# Designing a minibinder for a VOC family protein

The target is a VOC family protein from Bacillota.

Target sequence: MHKLVSINLVTGDPVRLSAFYRDVLGAELEENHGGPDRIEIWFGPKTDNTACIVANRDAGFAPRTYNTCQGFELRVADVEALYARVCAAGIQPETAPQDLPWGYRYFHVKDPDGNGIDLVQKL

Starting binder sequence: MSSPFDAEERARYELPGGLVVSIFQGDDSVTVIISNDPNLAGNSIFFEDFELLSARVEEDPLGRLHLILELRDEDGEEVEFRFRLS

Predicted structure:
């Protein structure tokens, strides 16, 4: 039995939000509950994951200044390759990949709703 | 999945910019809610079949804030969850 941890992102448009994760970051999407209002976002095989990201439509969603909080880290095999892919998609991260003092290389992006994502590679 | 509104609030942290992190313990779950308006839906993290042992906020060497949770799963194993707040 895998542990169930879900990171729920509130959005006005789950299809648009989840498409960023699929098309730019390489996730796979799942609509388990009958429509576009709740979309699961998975990185890698589900058998290897104990968590998912879920894009949930909120009918009362308004422009969110509070969505600028930093959200989560995604561990990736090759941060430089992903950075090049992100740039080719027309997204300009604030910096190129940087080496952190605790042995990771990372860059930061925001999704279409302004949620922060650190893309990290263990060195 | 149970509503976090019926759960016990175990911790509360105010972030720069007016965001609030609230951590709730339900019967069989832990919920983290990140919102500056409890009447509006906010981002959340849901831990099914976990017990919260402790929560804290730590600053990393670059001055960024992290939420650190110590949790116990249904098998009795203690695990750490880290979430960057800033």
């Amino acid at each position: 039995m895998h542990k169930l941890v879900s990171i729920n992102l509130v959005t006005g448009d789950p299809v648009r939000l989840s498409a960023f994760y699929r098309d730019v970051l390489g996730a796979e999407l799942e609509e388990n509950h009958g429509g576009p209002d709740r979309i699961e976002i998975w990185f890698g095989p589900k058998t290897d994951n104990t968590a998912c990201i879920v894009a949930n439509r909120d009918a009362g969603f308004a422009p969110r200044t509070y969505n600028t909080c930093q959200g989560f880290e995604l561990r990736v095999a090759d941060v430089e390759a992903l950075y090049a892919r992100v740039c080719a998609a027309g997204i300009q991260p604030e910096t190129a990949p940087q080496d952190l003092p605790w042995g990771y290389r990372y860059f930061h992006v925001k999704d279409p709703d302004g949620n922060g994502i650190d893309l990290v590679q263990k060195l | 999945m149970s509503s976090p509104f019926d759960a016990e609030e175990r911790a509360r942290y105010e972030l720069p910019g007016g965001l609030v992190v609230s951590i709730f313990q339900g019967d069989d779950s832990v919920t983290v809610i990140i919102s500056n308006d409890p009447n509006l839906a906010g981002n959340s993290i849901f831990f099914e079949d976990f017990e919260l042992l402790s929560a804290r906020v730590e600053e990393d060497p670059l001055g960024r804030l992290h939420l650190i949770l110590e949790l116990r799963d249904e098998d009795g194993e203690e695990v750490e969850f880290r979430f960057r707040l800033s």

All structures and effects on binding described here come from computer prediction, not from laboratory measurement.

## The paired strand and its flanks

What happens when the binder takes the edits F47→I, L62→P and R84→Q? F47 rests on the target's V5 and L62 on its W102, while R84 lies against its Q70 and forms a salt bridge with its D118. Predicted affinity falls sharply, and the starting design stays. The model cannot place this variant reliably, so its contacts are unknown. Losing a charge pair while altering two hydrophobic contacts may be too much at once.

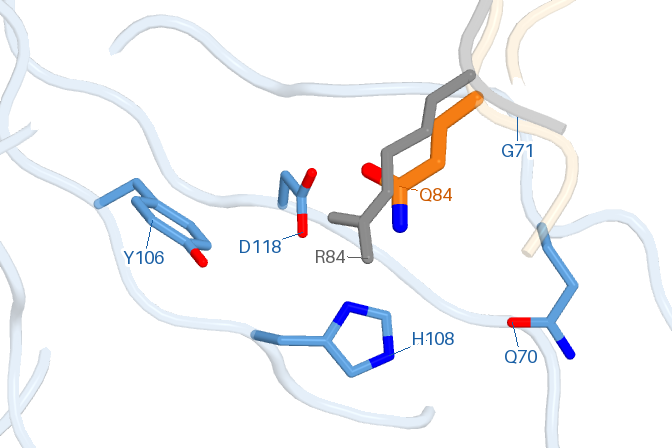
R84→Q near the target's Q70, H108 and D118, with the old side chain gray, the new one orange and target residues blue. In every panel, a dashed line is a polar contact in that particular model; the description keeps to bonds found in a majority of the models.

How does the starting design respond to L40→Q, F46→T and F83→Y? Loop residue L40 has no stable partner, F46 pairs its backbone with the target's S6, and F83 lies on the target's G71 and F72. The variant comes out ahead in the prediction and becomes the best design so far, carrying all three edits forward. Q40 meets the target's F61 and hydrogen bonds to its A62 backbone. T46 keeps the strand pairing and adds a hydrogen bond to the target's N8, while Y83 sits as F83 did. Elsewhere, binder N36 gains a bond to the target's T68, and binder L19 leaves the target's C69. The added hydrogen bonds probably help, though no single edit can be credited.

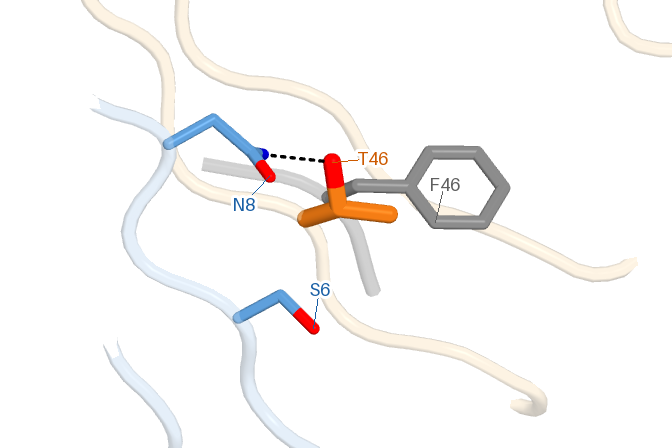
F46→T beside the target's S6 and N8.

## The rim of the interface

What do L19→F, F50→V and E74→P do to this design? L19 grazes the target's T68, F50 leans on its K3, and E74 brushes its M1 and H2. Predicted affinity falls, so the edits are dropped. F19 reaches the target's Y66, but V50 and P74 have no lasting contacts, and the side-chain hydrogen bonds of binder N36 and T46 disappear. The new aromatic contact apparently cannot offset these losses.

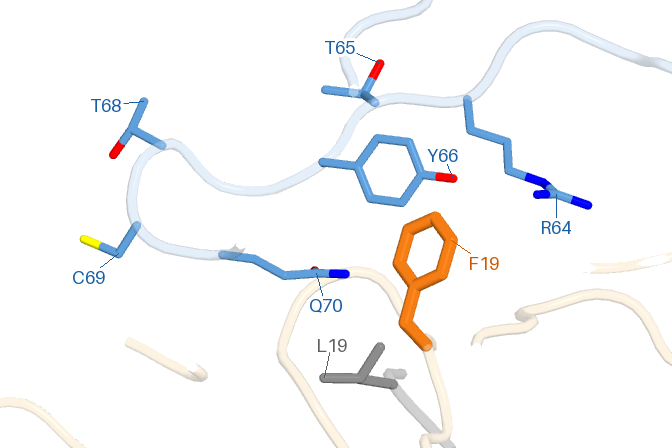
L19→F with the target's Y66, T68 and C69.

Where do N36→V, Q40→Y and D75→Q lead? All three sit in binder loops: N36 hydrogen bonds to the target's T68, Q40 engages its F61 and A62, and D75 has no regular partner. This variant lands far behind the best design so far in the prediction. V36 lies against the target's Y66 and T68, and Q75 against its M1, but Y40 only skims its G60. Binder A41 also loses the target's V10, and binder R84 its bond to the target's H108. Giving up polar anchors for these looser contacts is a likely cause.

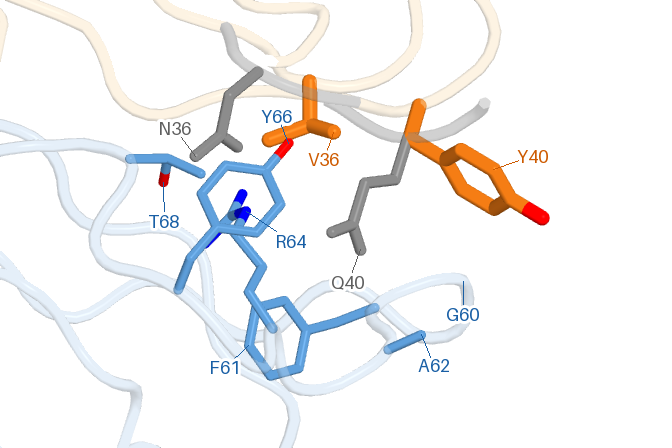
N36→V and Q40→Y near the target's G60, F61, A62, Y66 and T68.

And what of P16→Q, L19→S and P61→F? P16 makes no sustained contact, L19 just reaches the target's T68, and P61 sits on its W102. The prediction puts the variant behind. Q16 finds no partner, S19 remains marginal, and the binder's new F61 still lies on W102. Binder Q40, S44 and T46 each lose a hydrogen bond, which may account for the decline, though the contacts do not show how the edits cause this.

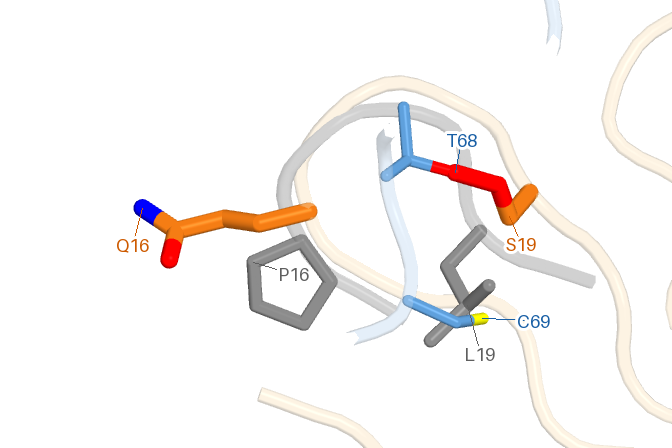
L19→S and P16→Q, with the target's T68 and C69.

What follows from D60→N, D73→A and L85→V? The binder's D60 rests on the target's W102, D73 forms a salt bridge with its K3, and L85 brushes its C69 and Q70. Predicted affinity falls, and none of the edits is kept. A73 still touches K3 but has no charge to pair with it, N60 only grazes W102, and V85 stays peripheral. The lost salt bridge and the looser hold on the tryptophan could both contribute.

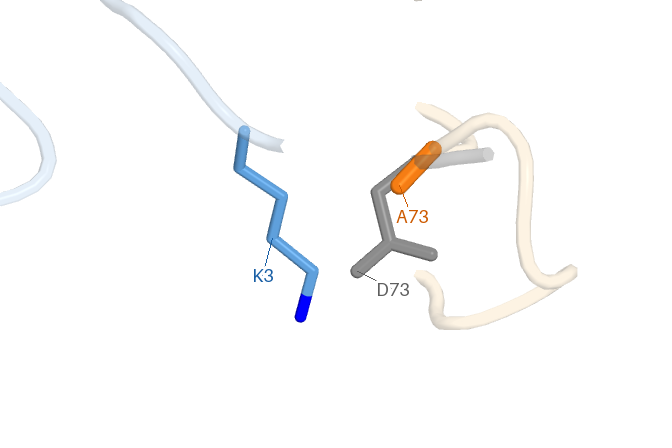
D73→A beside the target's K3.

## The loop beside the target's V10

How do A41→P, G42→S and H66→R play out? In the binder loop leading into the paired strand, A41 lies on the target's V10 and G42 just reaches it, while H66 has no steady partner. Predicted affinity rises, and the variant, with all three edits, is now the best design so far. P41 nestles against the target's V10, D58, G60 and F61, whereas S42 and R66 add no firm contact. Binder Q40 shifts from the target's F61 to its T65, and binder N36 loses its hydrogen bond to the target's T68. Proline is the likeliest contributor, since its ring can both cover this patch and stiffen the loop, but it is not tried alone.

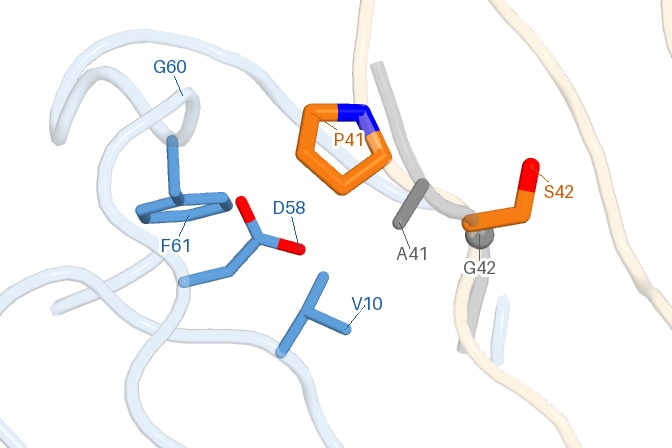
A41→P and G42→S with the target's V10, D58, G60 and F61.

What do L19→H, P41→L and E48→R bring? L19 now has no consistent contact, P41 covers the patch around the target's V10, and E48 pairs its backbone with the target's L4. The variant comes out behind in the prediction. H19 picks up the target's C69, and R48 keeps the pairing while leaning on L4. L41, however, holds only the target's V10 and D58, losing G60 and F61. A larger, more flexible side chain seems to fit here less well than the compact ring.

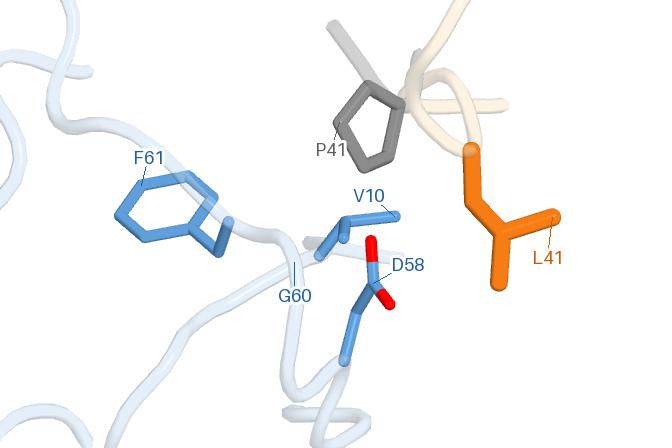
P41→L with the target's V10, D58, G60 and F61.

## The outer strands

What is the effect of Q40→M, R64→K and Y83→F? Q40 lies on the target's T65, and the binder's R64 hydrogen bonds to the target's Y106. Y83 now spans the target's C69, Q70 and G71 and bonds to the G71 backbone. Predicted affinity falls. M40 reaches the target's F61, A62 and R64, but K64 loses Y106, and F83 lies on G71 and F72 with no hydroxyl to offer. Binder T46 also loses its bond to the target's N8. Extra nonpolar contact appears to be a poor exchange for these hydrogen bonds.

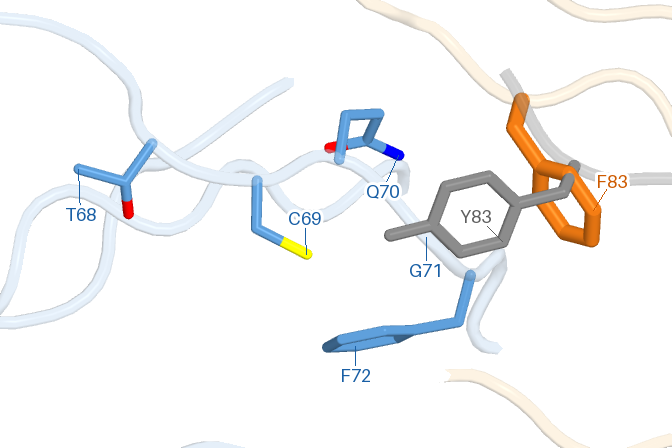
Y83→F beside the target's T68, C69, Q70, G71 and F72.

What comes of G18→N, S35→T and L69→A? These binder strand residues have no sustained contact with the target. Predicted affinity is essentially unchanged, and the best design so far stays as it is. The replacements find no partners either, and the only addition is binder E48 settling against the target's L4. These positions seem to tolerate such changes, probably because they lie outside the interface.

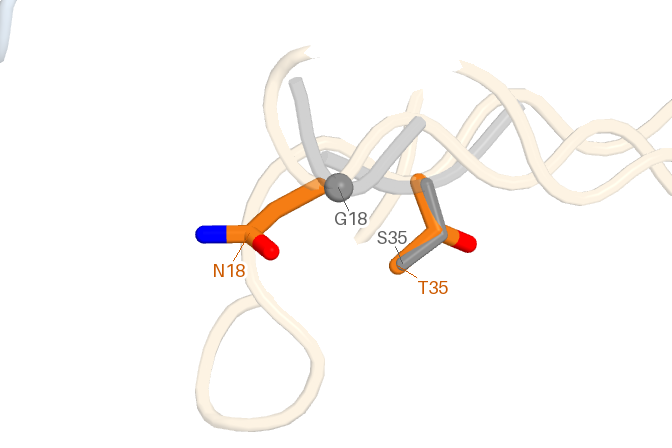
G18→N and S35→T, with no target residue close enough to be drawn.

How does the binder fare with L19→I, D75→N and Y83→N? L19 has no regular partner, D75 now forms a salt bridge with the target's K3, and Y83 both covers and bonds to the target's G71. The prediction leaves this variant behind. I19 gains nothing, and neutral N75 loses K3. N83 keeps the hydrogen bond but not the ring's broad contact, which suggests that the bond alone may not be enough, although the lost charge pair could also explain the result.

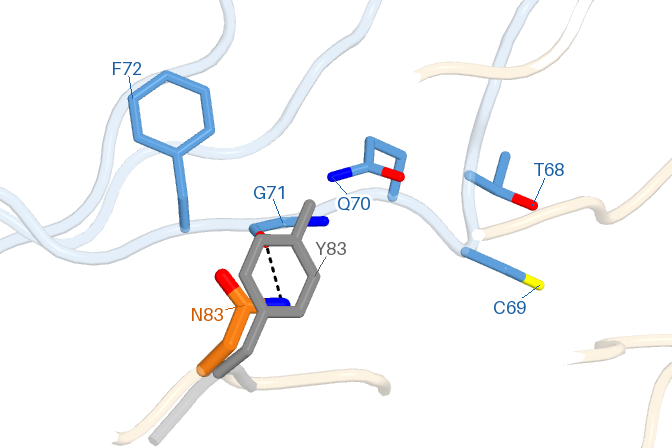
Y83→N beside the target's T68, C69, Q70, G71 and F72.

## Along the target's strand from L4 to V10

What happens with Q40→D, T46→H and F81→L? Q40 touches the target's T65, T46 bonds to its S6 and N8, and F81 brushes its V5. Predicted affinity falls steeply. No dependable binding arrangement emerges, so any reason is tentative. Histidine may be too bulky to take over threonine's role on the paired strand, and aspartate brings a negative charge to the loop near the target's D58.

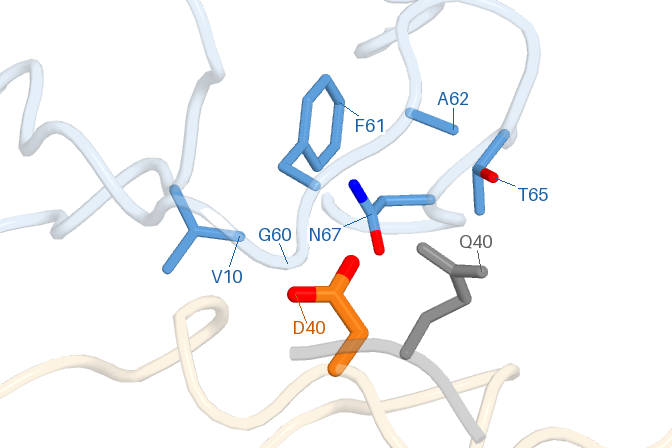
Q40→D near the target's F61, A62 and T65, with the variant laid onto the earlier design's pose.

What about L19→V, N43→D and E48→Y? L19 makes no lasting contact, and E48 pairs with the target's L4. N43 lies on the target's L9 and hydrogen bonds to its V10 backbone and N115. The variant comes out far behind in the prediction, again with no trustworthy placement. Aspartate resembles asparagine in shape but cannot donate a side-chain hydrogen bond, so it may undo this anchor. The other edits could share the blame.

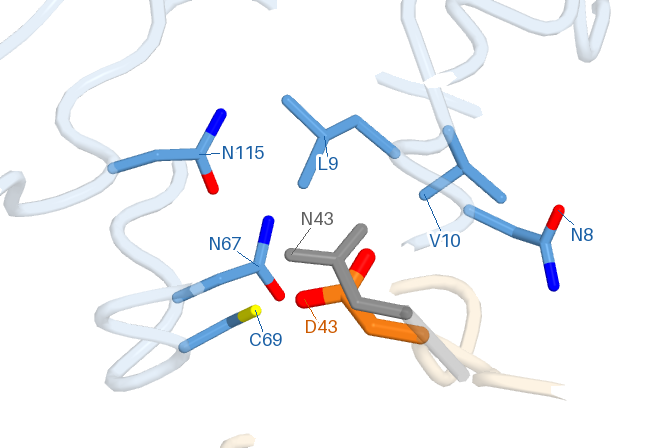
N43→D near the target's L9, V10 and N115, with the variant laid onto the earlier design's pose.

What results when P41→M joins T46→F and Y83→F, which restore two starting residues? P41 covers the target's V10, D58, G60 and F61, while the hydroxyls of T46 and Y83 bond to its N8 and G71. A large fall in predicted affinity follows. M41 loses G60 and F61, just as leucine did, both hydroxyl bonds vanish, and binder L62 leaves the target's W102. Weakening several sites together probably outweighs gains such as a salt bridge from binder R66 to the target's E73.

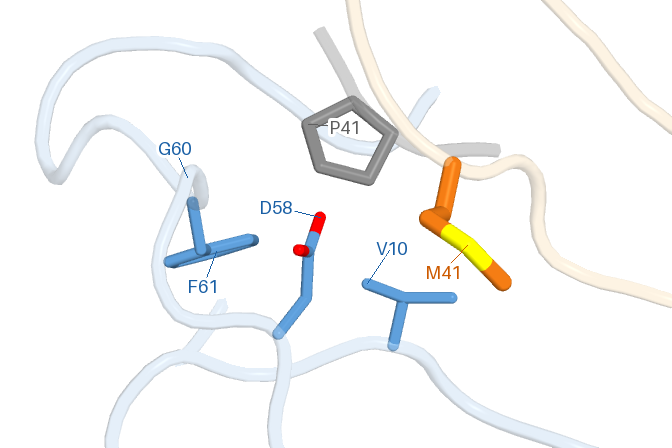
P41→M with the target's V10, D58, G60 and F61.

How do F47→M, E74→D and Y83→F compare with the best design so far? F47 rests on the target's V5, E74 now forms a salt bridge with its K3, and Y83 lies along its C69 to G71. In the prediction, the variant trails. M47 keeps V5, but D74 loses K3, perhaps because it is shorter, and F83 merely grazes G71. Every return to F83 has come out behind in the prediction, though always alongside other edits.

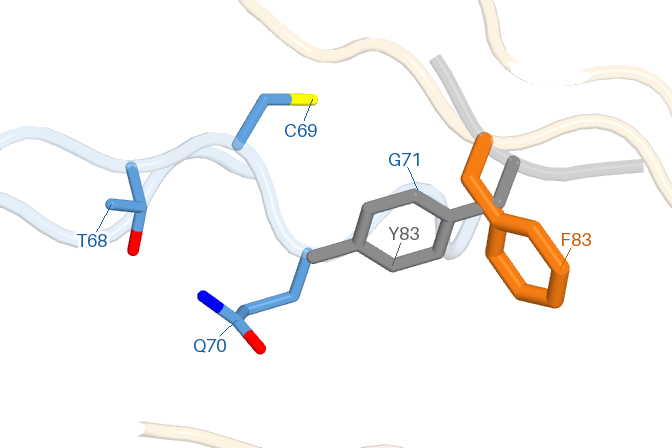
Y83→F beside the target's T68, C69, Q70 and G71.

What do S44→A, I45→M and F81→E change? S44 bonds to the target's N8 through both backbone and side chain, I45 lightly touches the stretch from its V5 to N8, and F81 brushes its V5. Predicted affinity falls a long way. M45 settles on the target's I7, but A44 keeps only the backbone bond and E81 has no partner. Binder T46 loses its bond to N8 too, and binder P41 slips off the target's G60 and F61. The lost bonds to N8 are a plausible cause, as is a charge replacing a ring near hydrophobic V5.

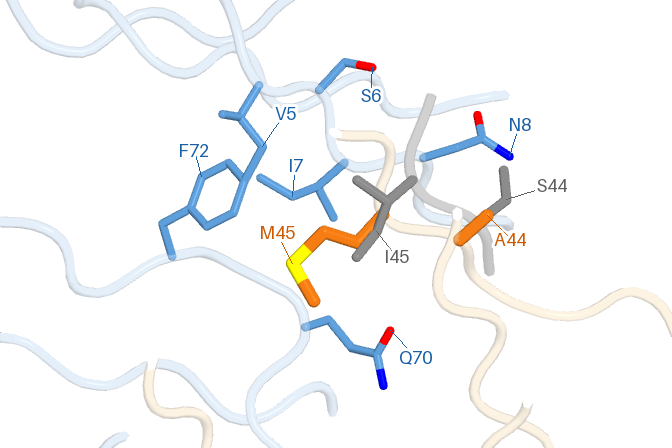
I45→M and S44→A along the target's V5, S6, I7 and N8.

## The whole interface

The best design overall carries L40→Q, A41→P, G42→S, F46→T, H66→R and F83→Y. It comes out far ahead of the starting design in the prediction, and its modelled interface is confident.

Final binder sequence: MSSPFDAEERARYELPGGLVVSIFQGDDSVTVIISNDPNQPSNSITFEDFELLSARVEEDPLGRLRLILELRDEDGEEVEFRYRLS

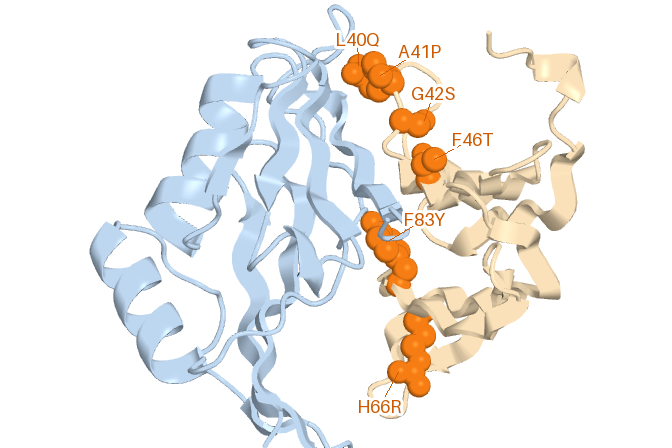
The whole final complex, with the target pale blue, the binder pale orange and side chains that differ from the start as orange spheres.

Because edits came in groups, the preferences at single positions are inferences. The predictions favor a binder strand whose positions 44, 46 and 48 pair with the target's N8, S6 and L4. Small hydroxyl side chains at 44 and 46 suit N8, and a hydrophobic one at 47 covers V5. In the preceding loop, they favor glutamine at 40, proline at 41 against the target's V10, D58, G60 and F61, and asparagine at 43 for its V10 and N115.

Around this core, they favor tyrosine at 83, offering both ring and hydroxyl to the target's G71, and arginines at 64 and 84 for its Y106 and D118. Acidic residues at binder positions 73 to 75, with phenylalanine at 50, surround the target's K3, while binder D60, P61 and L62 cover its W102.

The changes to avoid, going by these predictions, are bulky rings at binder position 46, long flexible side chains at 41, new negative charges at 40, 43 or 81, and trading an established hydrogen bond or salt bridge for extra hydrophobic contact.